The surface that this binder covers on primosomal replication protein N from Lautropia has two main parts: the target's N-terminal stretch, partly helix and partly loop, and a strand with its adjoining loops. Both mix hydrophobic side chains with charged ones and exposed backbone. The binder is an 86-residue minibinder that meets them with its first two helices and the loop that follows.

Target sequence: MQQAARDLAVPAPADDHPEASAPARNHLELTAILSERETLRYNLSGVPVVECVLTHESILPEAGIDRRVNLRVQAVAIGDVAHRLVEIDPGTRLSVSGFLAQARKSTRIVCLHLTRIDQY

Starting binder: ESPAEIRARLERGARAYVEANKPYLRFLVRRARARARREGGDADEAINALLLEAFDETGNFASREQRDLALRFVRRFMQQMLDADQ

Here is the predicted structure of the unmutated complex.
Amino acid sequence: MQQAARDLAVPAPADDHPEASAPARNHLELTAILSERETLRYNLSGVPVVECVLTHESILPEAGIDRRVNLRVQAVAIGDVAHRLVEIDPGTRLSVSGFLAQARKSTRIVCLHLTRIDQY
Amino acid sequence: ESPAEIRARLERGARAYVEANKPYLRFLVRRARARARREGGDADEAINALLLEAFDETGNFASREQRDLALRFVRRFMQQMLDADQ
């Protein structure tokens, strides 16, 4: 996998966008069931990646009224977190943290990038 | 780097990529074929689209031409893997 990354990909240039390092707020915490988990793969840079689907059900207050929340969201674990996720069986309850991004450049579908995973 | 050296490098990289990702690639192929049976689509086209999405990161290849060549090698080595599985 490391050899494939060296042979296929142009080395990533150092980030030379000074304002890209400015503080940004994009953080989501979620309790969810791991509904589906794909097979571990490695991206072109040789980094481990696991894609999954999380489901969440709750009752939350909104405008003074409790509403039922049903959510199914695409998620992905990249790097060390992928090795954590690959060991977790579907059906397990998780507490996760991460950030949202578009799943692909040309879609409105979002994906939750997992940065922390805790089991109950 | 000469054109021959580029081709050799991409071929080497594609072979290593398929080797490192065999379980994922087998699963991807099975899923694409099952979907085609249910919905009447072309499984090879579905596989190609998924691979292109994975390789459609313009920052990872010096050019589109190199990306496309690497994808052709990946397709060849995937087919060799599938043939050996039978």
């Amino acid at each position: 996998m490391q050899q494939a990354a060296r042979d296929l990909a142009v080395p990533a240039p150092a980030d030379d966008h000074p304002e890209a390092s400015a503080p940004a707020r994009n953080h989501l915490e979620l309790t969810a069931i791991l509904s589906e988990r794909e097979t571990l793969r490695y991206n072109l840079s040789g980094v481990p990646v696991v894609e999954c689907v999380l489901t969440h059900e709750s009752i939350l207050p909104e405008a003074g009224i409790d509403r039922r929340v049903n959510l199914r969201v695409q998620a992905v674990a990249i790097g060390d977190v992928a090795h954590r996720l690959v060991e977790i069986d579907p059906g397990t309850r998780l507490s996760v943290s991460g950030f949202l991004a578009q799943a692909r450049k040309s879609t409105r579908i979002v994906c939750l990038h997992l940065t922390r995973i805790d089991q109950y | 780097e000469s054109p021959a050296e580029i081709r050799a490098r991409l071929e080497r990289g594609a072979r290593a990529y398929v080797e490192a990702n065999k379980p994922y690639l087998r699963f991807l192929v099975r899923r694409a074929r099952a979907r085609a049976r249910r919905e009447g689509g072309d499984a090879d086209e579905a596989i190609n689209a998924l691979l292109l999405e994975a390789f459609d990161e313009t920052g990872n290849f010096a050019s589109r031409e190199q990306r496309d060549l690497a994808l052709r090698f990946v397709r060849r080595f995937m087919q060799q893997m599938l043939d050996a599985d039978q």

Every structure and outcome here reflects how a prediction model sees the interface, and none comes from a laboratory measurement. Each mutant is made from, and compared with, the reference: the best-ranked design so far, beginning with the starting binder.

## Leucine at position 21

What does Asn21→Leu do in the binder's first helix? It is predicted to impair binding. Asn21 hydrogen-bonds to the backbone of target Tyr42, whereas the mutant cannot be placed on the target with confidence. Leucine is similar in size but has no amide, so the lost bond is a likely cause.

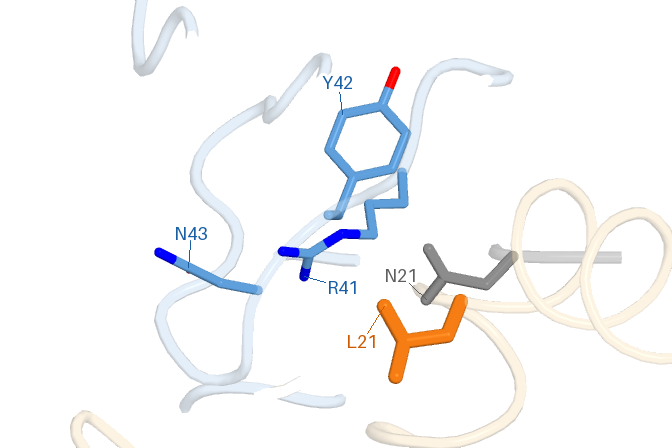
Asn21→Leu laid onto the reference pose, with the old side chain gray, the new one orange, and target Arg41, Tyr42 and Asn43 blue. Each close-up shows one of several predicted models, with close polar atoms joined by dashes; some don't hold up in repeat predictions, and the text doesn't count them.

## Valine at position 62

How does Ala62→Val fare in the loop after the binder's second helix? It ranks worse. Ala62 only grazes target Val10, and with valine the binding arrangement becomes uncertain. A branched side chain may be hard for this loop to accommodate.

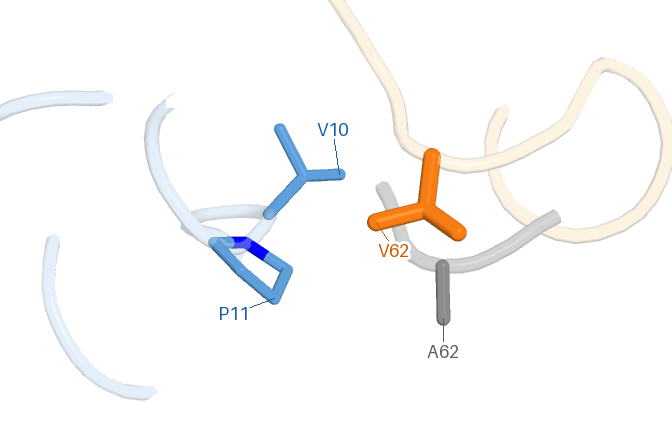
Ala62→Val near target Val10 and Pro11.

## Leucine at position 62

What about the longer side chain of Ala62→Leu? This mutant also ranks worse, so alanine stays. Its light contact with target Val10 gives way to an unreliable pose. Both replacements add bulk, which suggests limited room, though so faint a contact explains little.

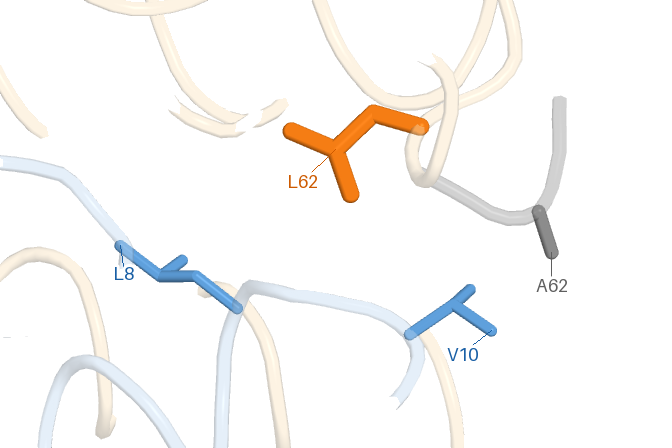
Ala62→Leu laid onto the reference pose, beside target Leu8 and Val10.

## Glycine at position 12

What follows from Arg12→Gly in the binder's first helix? The mutation is predicted to impair binding. Arg12 forms a salt bridge with target Asp7, and without it no dependable complex emerges. Glycine removes the positive charge and also tends to loosen helices, and either effect could contribute.

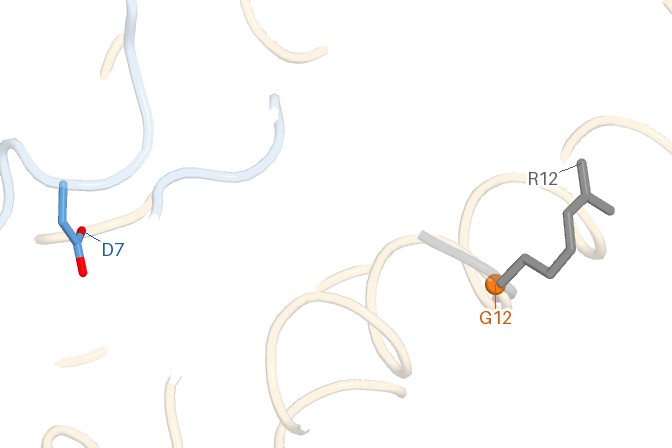
Arg12→Gly with target Asp7.

## Tyrosine at position 55

How does the binder's second helix take the added hydroxyl of Phe55→Tyr? The mutant ranks worse. Phe55 rests against target Leu44, while the tyrosine version has no clear placement. A hydroxyl is costly to bury without a hydrogen-bond partner, which may be the difficulty here.

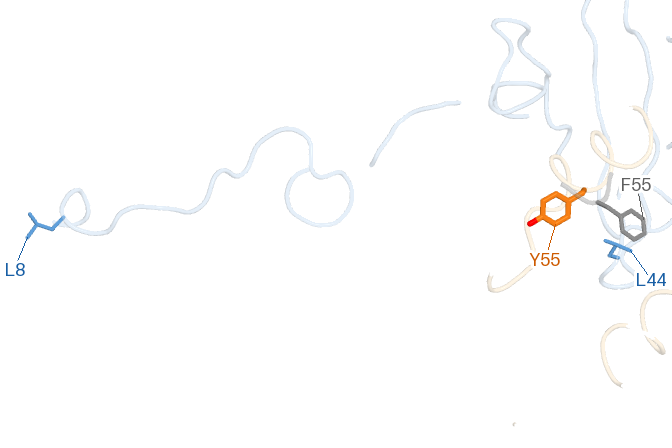
Phe55→Tyr beside target Leu8 and Leu44.

## Leucine at position 54

What happens one residue earlier in that helix, with Ala54→Leu? The mutant ranks far better and becomes the reference. Ala54 only brushes target Leu44, whereas Leu54 lies against target Arg41. Arginine has a hydrocarbon stem beneath its charged tip, and leucine plausibly fills space beside it that alanine cannot reach.

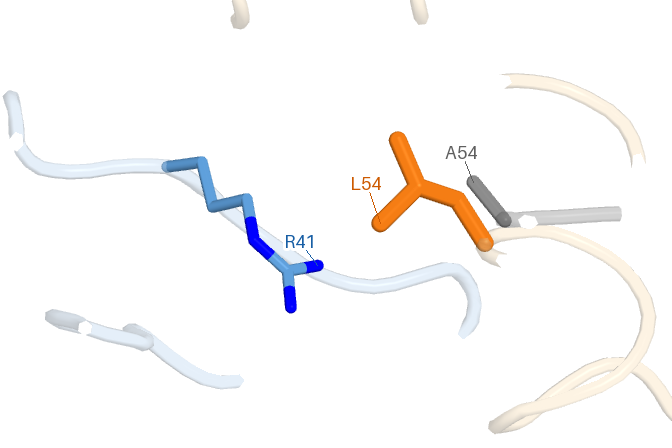
Ala54→Leu with target Arg41.

## Glutamine at position 57

What is the effect of Glu57→Gln, further along the binder's second helix? It is predicted to impair binding, and glutamate is kept. Glu57 makes a salt bridge with target Arg41, but Gln57 only skims that residue and target Ala103. Because the two side chains are nearly the same shape, the comparison points to the negative charge as the useful feature.

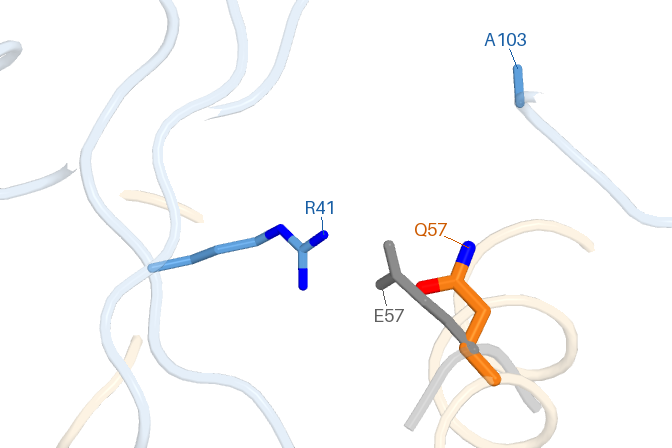
Glu57→Gln with target Arg41 and Ala103.

## Valine at position 59

Where does Gly59→Val, in the binder's loop, leave the design? It ranks far worse. Gly59 makes only glancing contact with target Leu44, yet the valine mutant has no trustworthy pose. Glycine fits tight spaces and adopts backbone angles that other residues resist, and the loop may need either property.

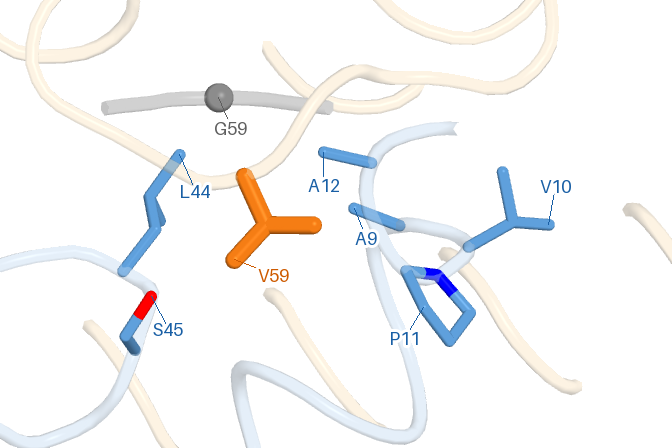
Gly59→Val with target Ala9 through Ala12, Leu44 and Ser45.

## Aspartate at position 27

What comes of trading a ring for an acid with Phe27→Asp, in the binder's first helix? The mutation is predicted to improve binding, and it joins Leu54 in the reference. Phe27 leans on target Glu38, while Asp27 hydrogen-bonds to target Thr39. This polar target loop seems to suit a hydrogen-bonding partner better than a hydrophobic ring.

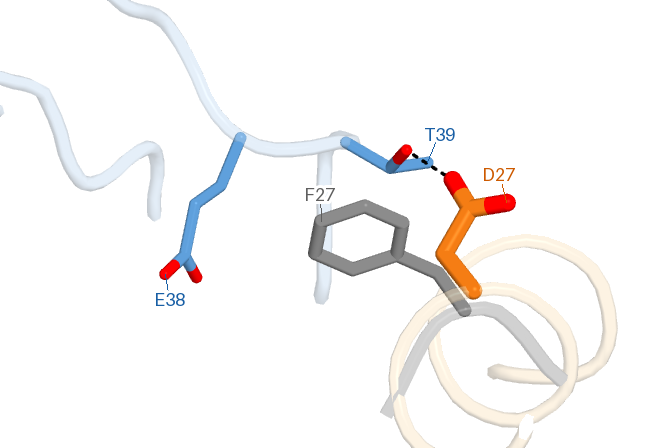
Phe27→Asp beside target Glu38 and Thr39.

## Aspartate at position 24

How does a similar exchange, Tyr24→Asp, play out one helical turn earlier? This mutant ranks far worse. Binder Tyr24 lies across target Thr39 and Arg41, and with aspartate the model cannot settle on a placement. An acid might look like a natural partner for arginine, but it apparently cannot replace the ring's broad surface.

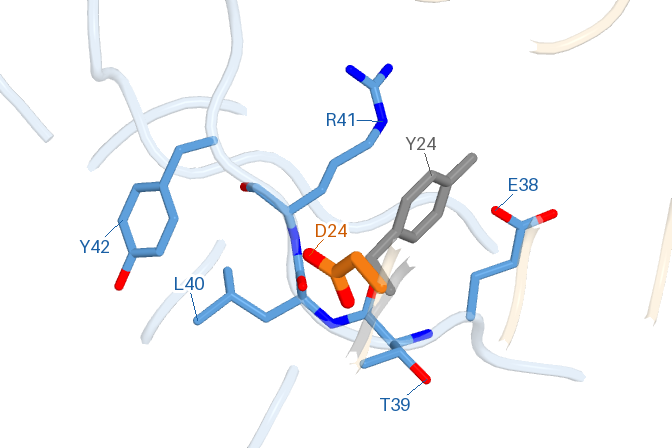
Tyr24→Asp laid onto the reference pose, with target Glu38 through Tyr42.

## Isoleucine at position 17

What does Tyr17→Ile bring to the binder's first helix? It is predicted to impair binding greatly. In the reference, Tyr17 contacts target Leu8 and Leu44, linking the two parts of the site, whereas the mutant's position on the target is unresolved. Isoleucine is hydrophobic, but probably too short and differently shaped to span that gap.

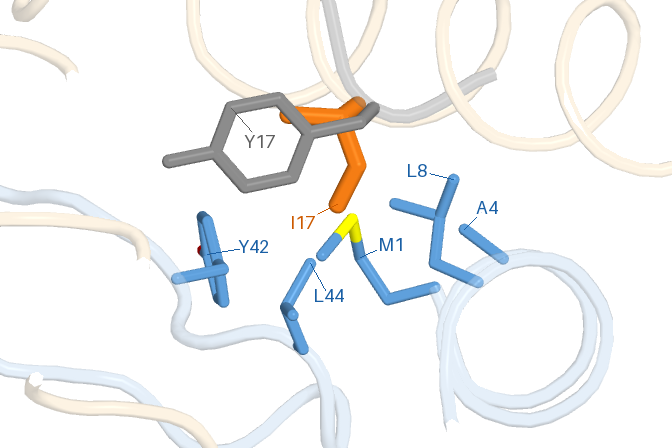
Tyr17→Ile among target Met1, Ala4, Leu8, Tyr42 and Leu44.

## Serine at position 24

How does the binder fare with the small, neutral side chain of Tyr24→Ser? It ranks far worse. The ring that covers target Thr39 and Arg41 is gone, and no convincing pose remains. Since serine and aspartate both do poorly, the missing ring is a better explanation than an unwelcome charge.

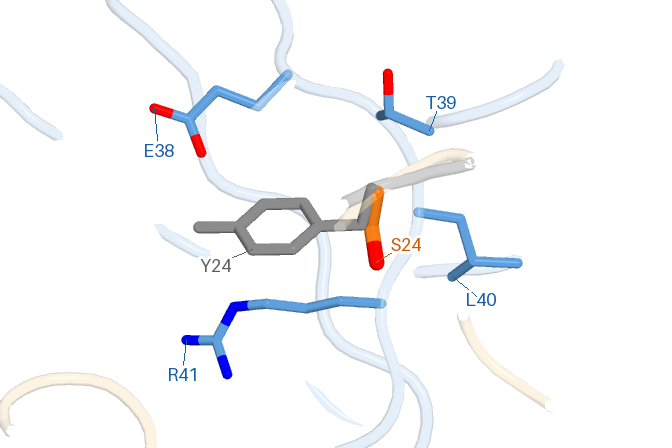
Tyr24→Ser laid onto the reference pose, with target Glu38 through Arg41.

## Methionine at position 59

What about a flexible, unbranched side chain in the binder's loop, as in Gly59→Met? The mutant ranks far worse. Gly59 has no consistent target contact in this reference, yet methionine leaves the whole arrangement in doubt. Lost contacts do not explain this, although the valine and methionine results both fit a need for glycine's small size or backbone freedom.

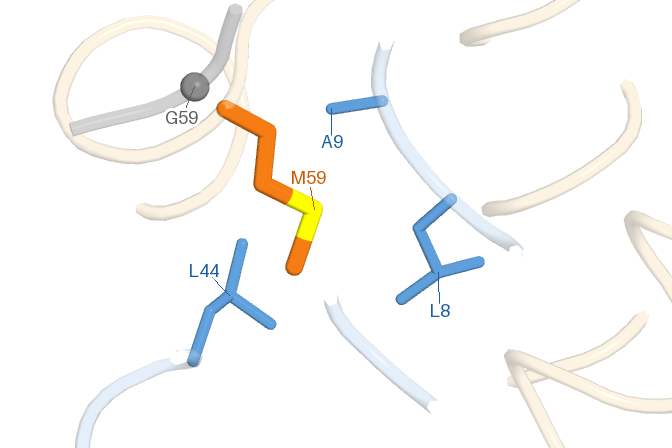
Gly59→Met near target Leu8, Ala9 and Leu44.

## Leucine at position 61

How does Phe61→Leu, in the same loop, compare with the reference? It is predicted to impair binding. Phe61 nestles against target Leu8 and Leu44, while Leu61 keeps only the contact with Leu8. The larger ring appears to matter because it reaches both parts of the hydrophobic patch.

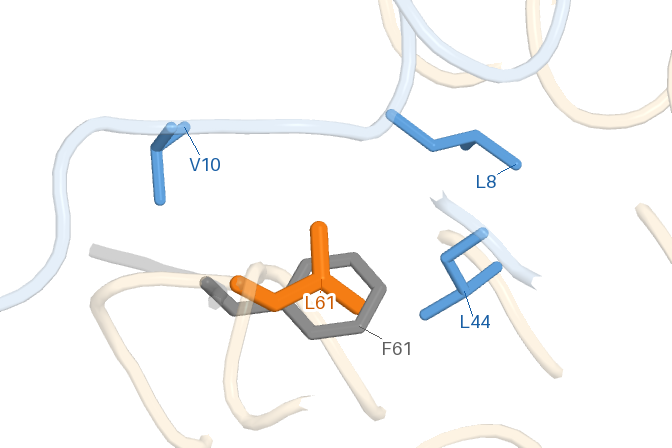
Phe61→Leu with target Leu8, Val10 and Leu44.

## Leucine at position 27

What does Asp27→Leu change in the binder's first helix? The design ranks worse, so aspartate stays. Leu27 still touches target Thr39 but cannot make aspartate's hydrogen bond, and a contact gained between binder Leu10 and target Leu8 does not make up the difference. Aspartate now outranks both phenylalanine and leucine, which supports a preference for a polar bond here.

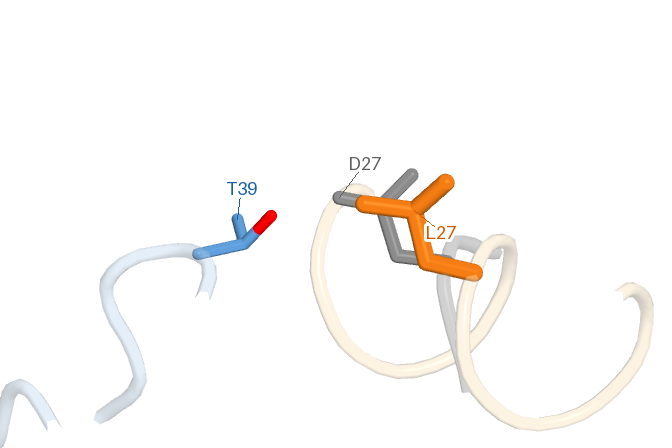
Asp27→Leu with target Thr39.

## Arginine at position 50

What happens when Leu50→Arg adds a positive charge to the binder's second helix? The mutant ranks better and becomes the reference, retaining Leu54 and Asp27. Leu50 makes no lasting contact with the target, whereas Arg50 forms salt bridges with target Glu38 and Glu51. These attractions seem to outweigh its closeness to the positive charge of target Arg41. Elsewhere, binder Leu10 gains packing against target Leu8, as does binder Asn21 against target Tyr42, which may also help.

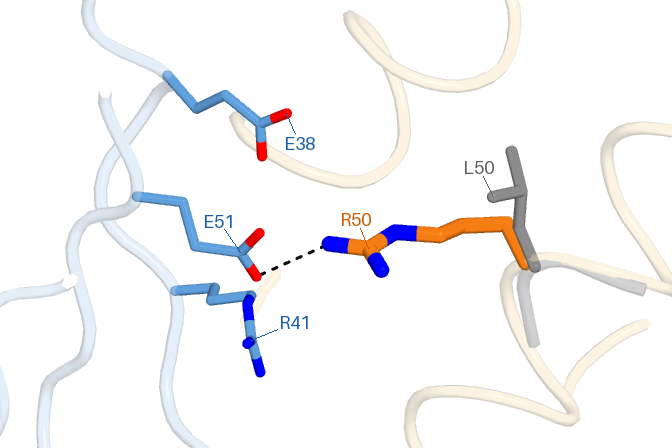
Leu50→Arg with target Glu38, Arg41 and Glu51.

## Serine at position 24, alongside Arg50

With Arg50 now in the binder, what does Tyr24→Ser do? Once more it is predicted to impair binding severely. Tyr24 still covers target Thr39 and Arg41 in the reference, and the serine mutant again lacks a reliable placement. The added salt bridges apparently cannot stand in for the ring.

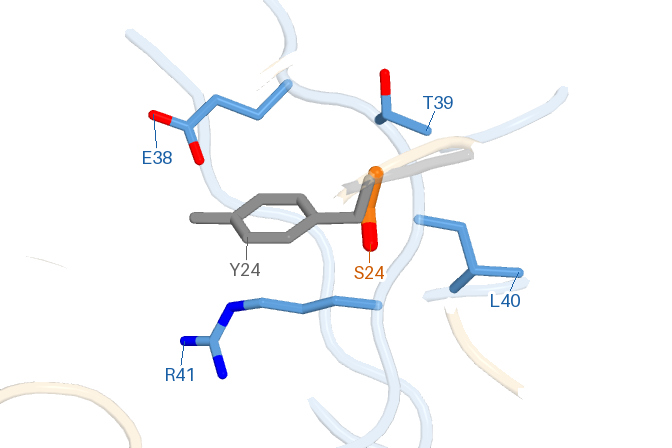
Tyr24→Ser laid onto the reference pose, beside target Glu38, Thr39, Leu40 and Arg41.

## Glutamine at position 13

How does Gly13→Gln sit in the binder's first helix? It ranks about the same, and the reference is unchanged. Gly13 lightly touches target Ala4, Asp7 and Leu8, while Gln13 brushes target Leu44 in a shifted pose. Binder Asn21 gains contact with target Arg41, but binder Arg9 loses its packing and hydrogen bond with target Asp7, and binder Leu10 parts from target Leu8. An unchanged ranking can therefore hide a rearranged interface.

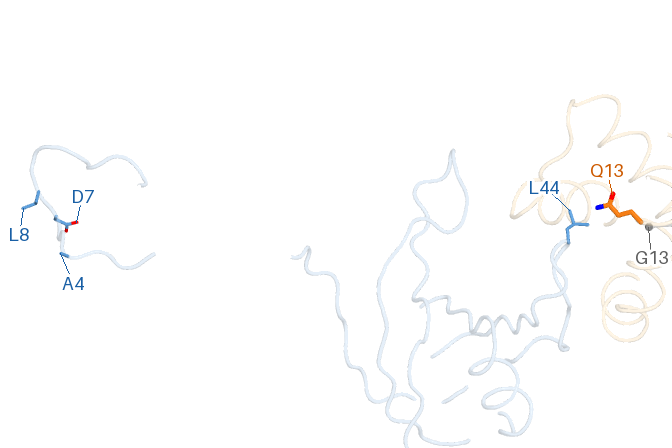
Gly13→Gln with target Ala4, Asp7, Leu8 and Leu44.

## What the predictions favor

The best design carries Ala54→Leu, Phe27→Asp and Leu50→Arg. It ranks far better than the starting binder, and its interface is predicted with confidence.

Final binder: ESPAEIRARLERGARAYVEANKPYLRDLVRRARARARREGGDADEAINARLLELFDETGNFASREQRDLALRFVRRFMQQMLDADQ

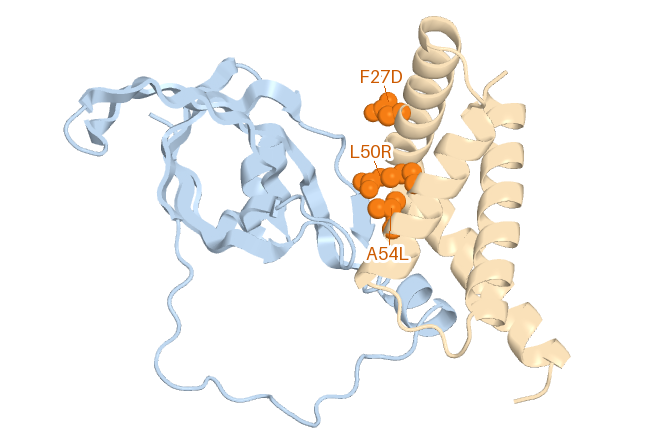
The whole final complex, with the target pale blue, the binder pale orange and the side chains that differ from the start shown as orange spheres.

Around target Leu8 and Leu44, the predictions favor aromatic side chains on the binder: Tyr17, Phe55 and Phe61. Around target Arg41, they favor a combination of packing and charge, supplied by the ring of binder Tyr24, the hydrophobic bulk of Leu54 and the acid of Glu57. Nearby, they prefer a hydrogen-bond acceptor such as aspartate at binder position 27, facing target Thr39, and a long positive side chain at position 50, reaching target Glu38 and Glu51.

Other polar links worth keeping join binder Arg12 to target Asp7 and binder Asn21 to the backbone of target Tyr42. The final model also pairs binder Glu53 with target Arg104, and bonds binder Thr58 and Asn60 to the target backbone at Leu44 and Val10, respectively, though no mutant tests these binder positions.

The predictions argue against swapping the binder's rings at 17, 24 and 61 for smaller side chains, adding a hydroxyl at 55, or removing the charge or hydrogen-bonding group at 12, 21, 27 and 57. They also favor leaving the loop's Gly59 and Ala62 small, even though these residues hardly meet the target.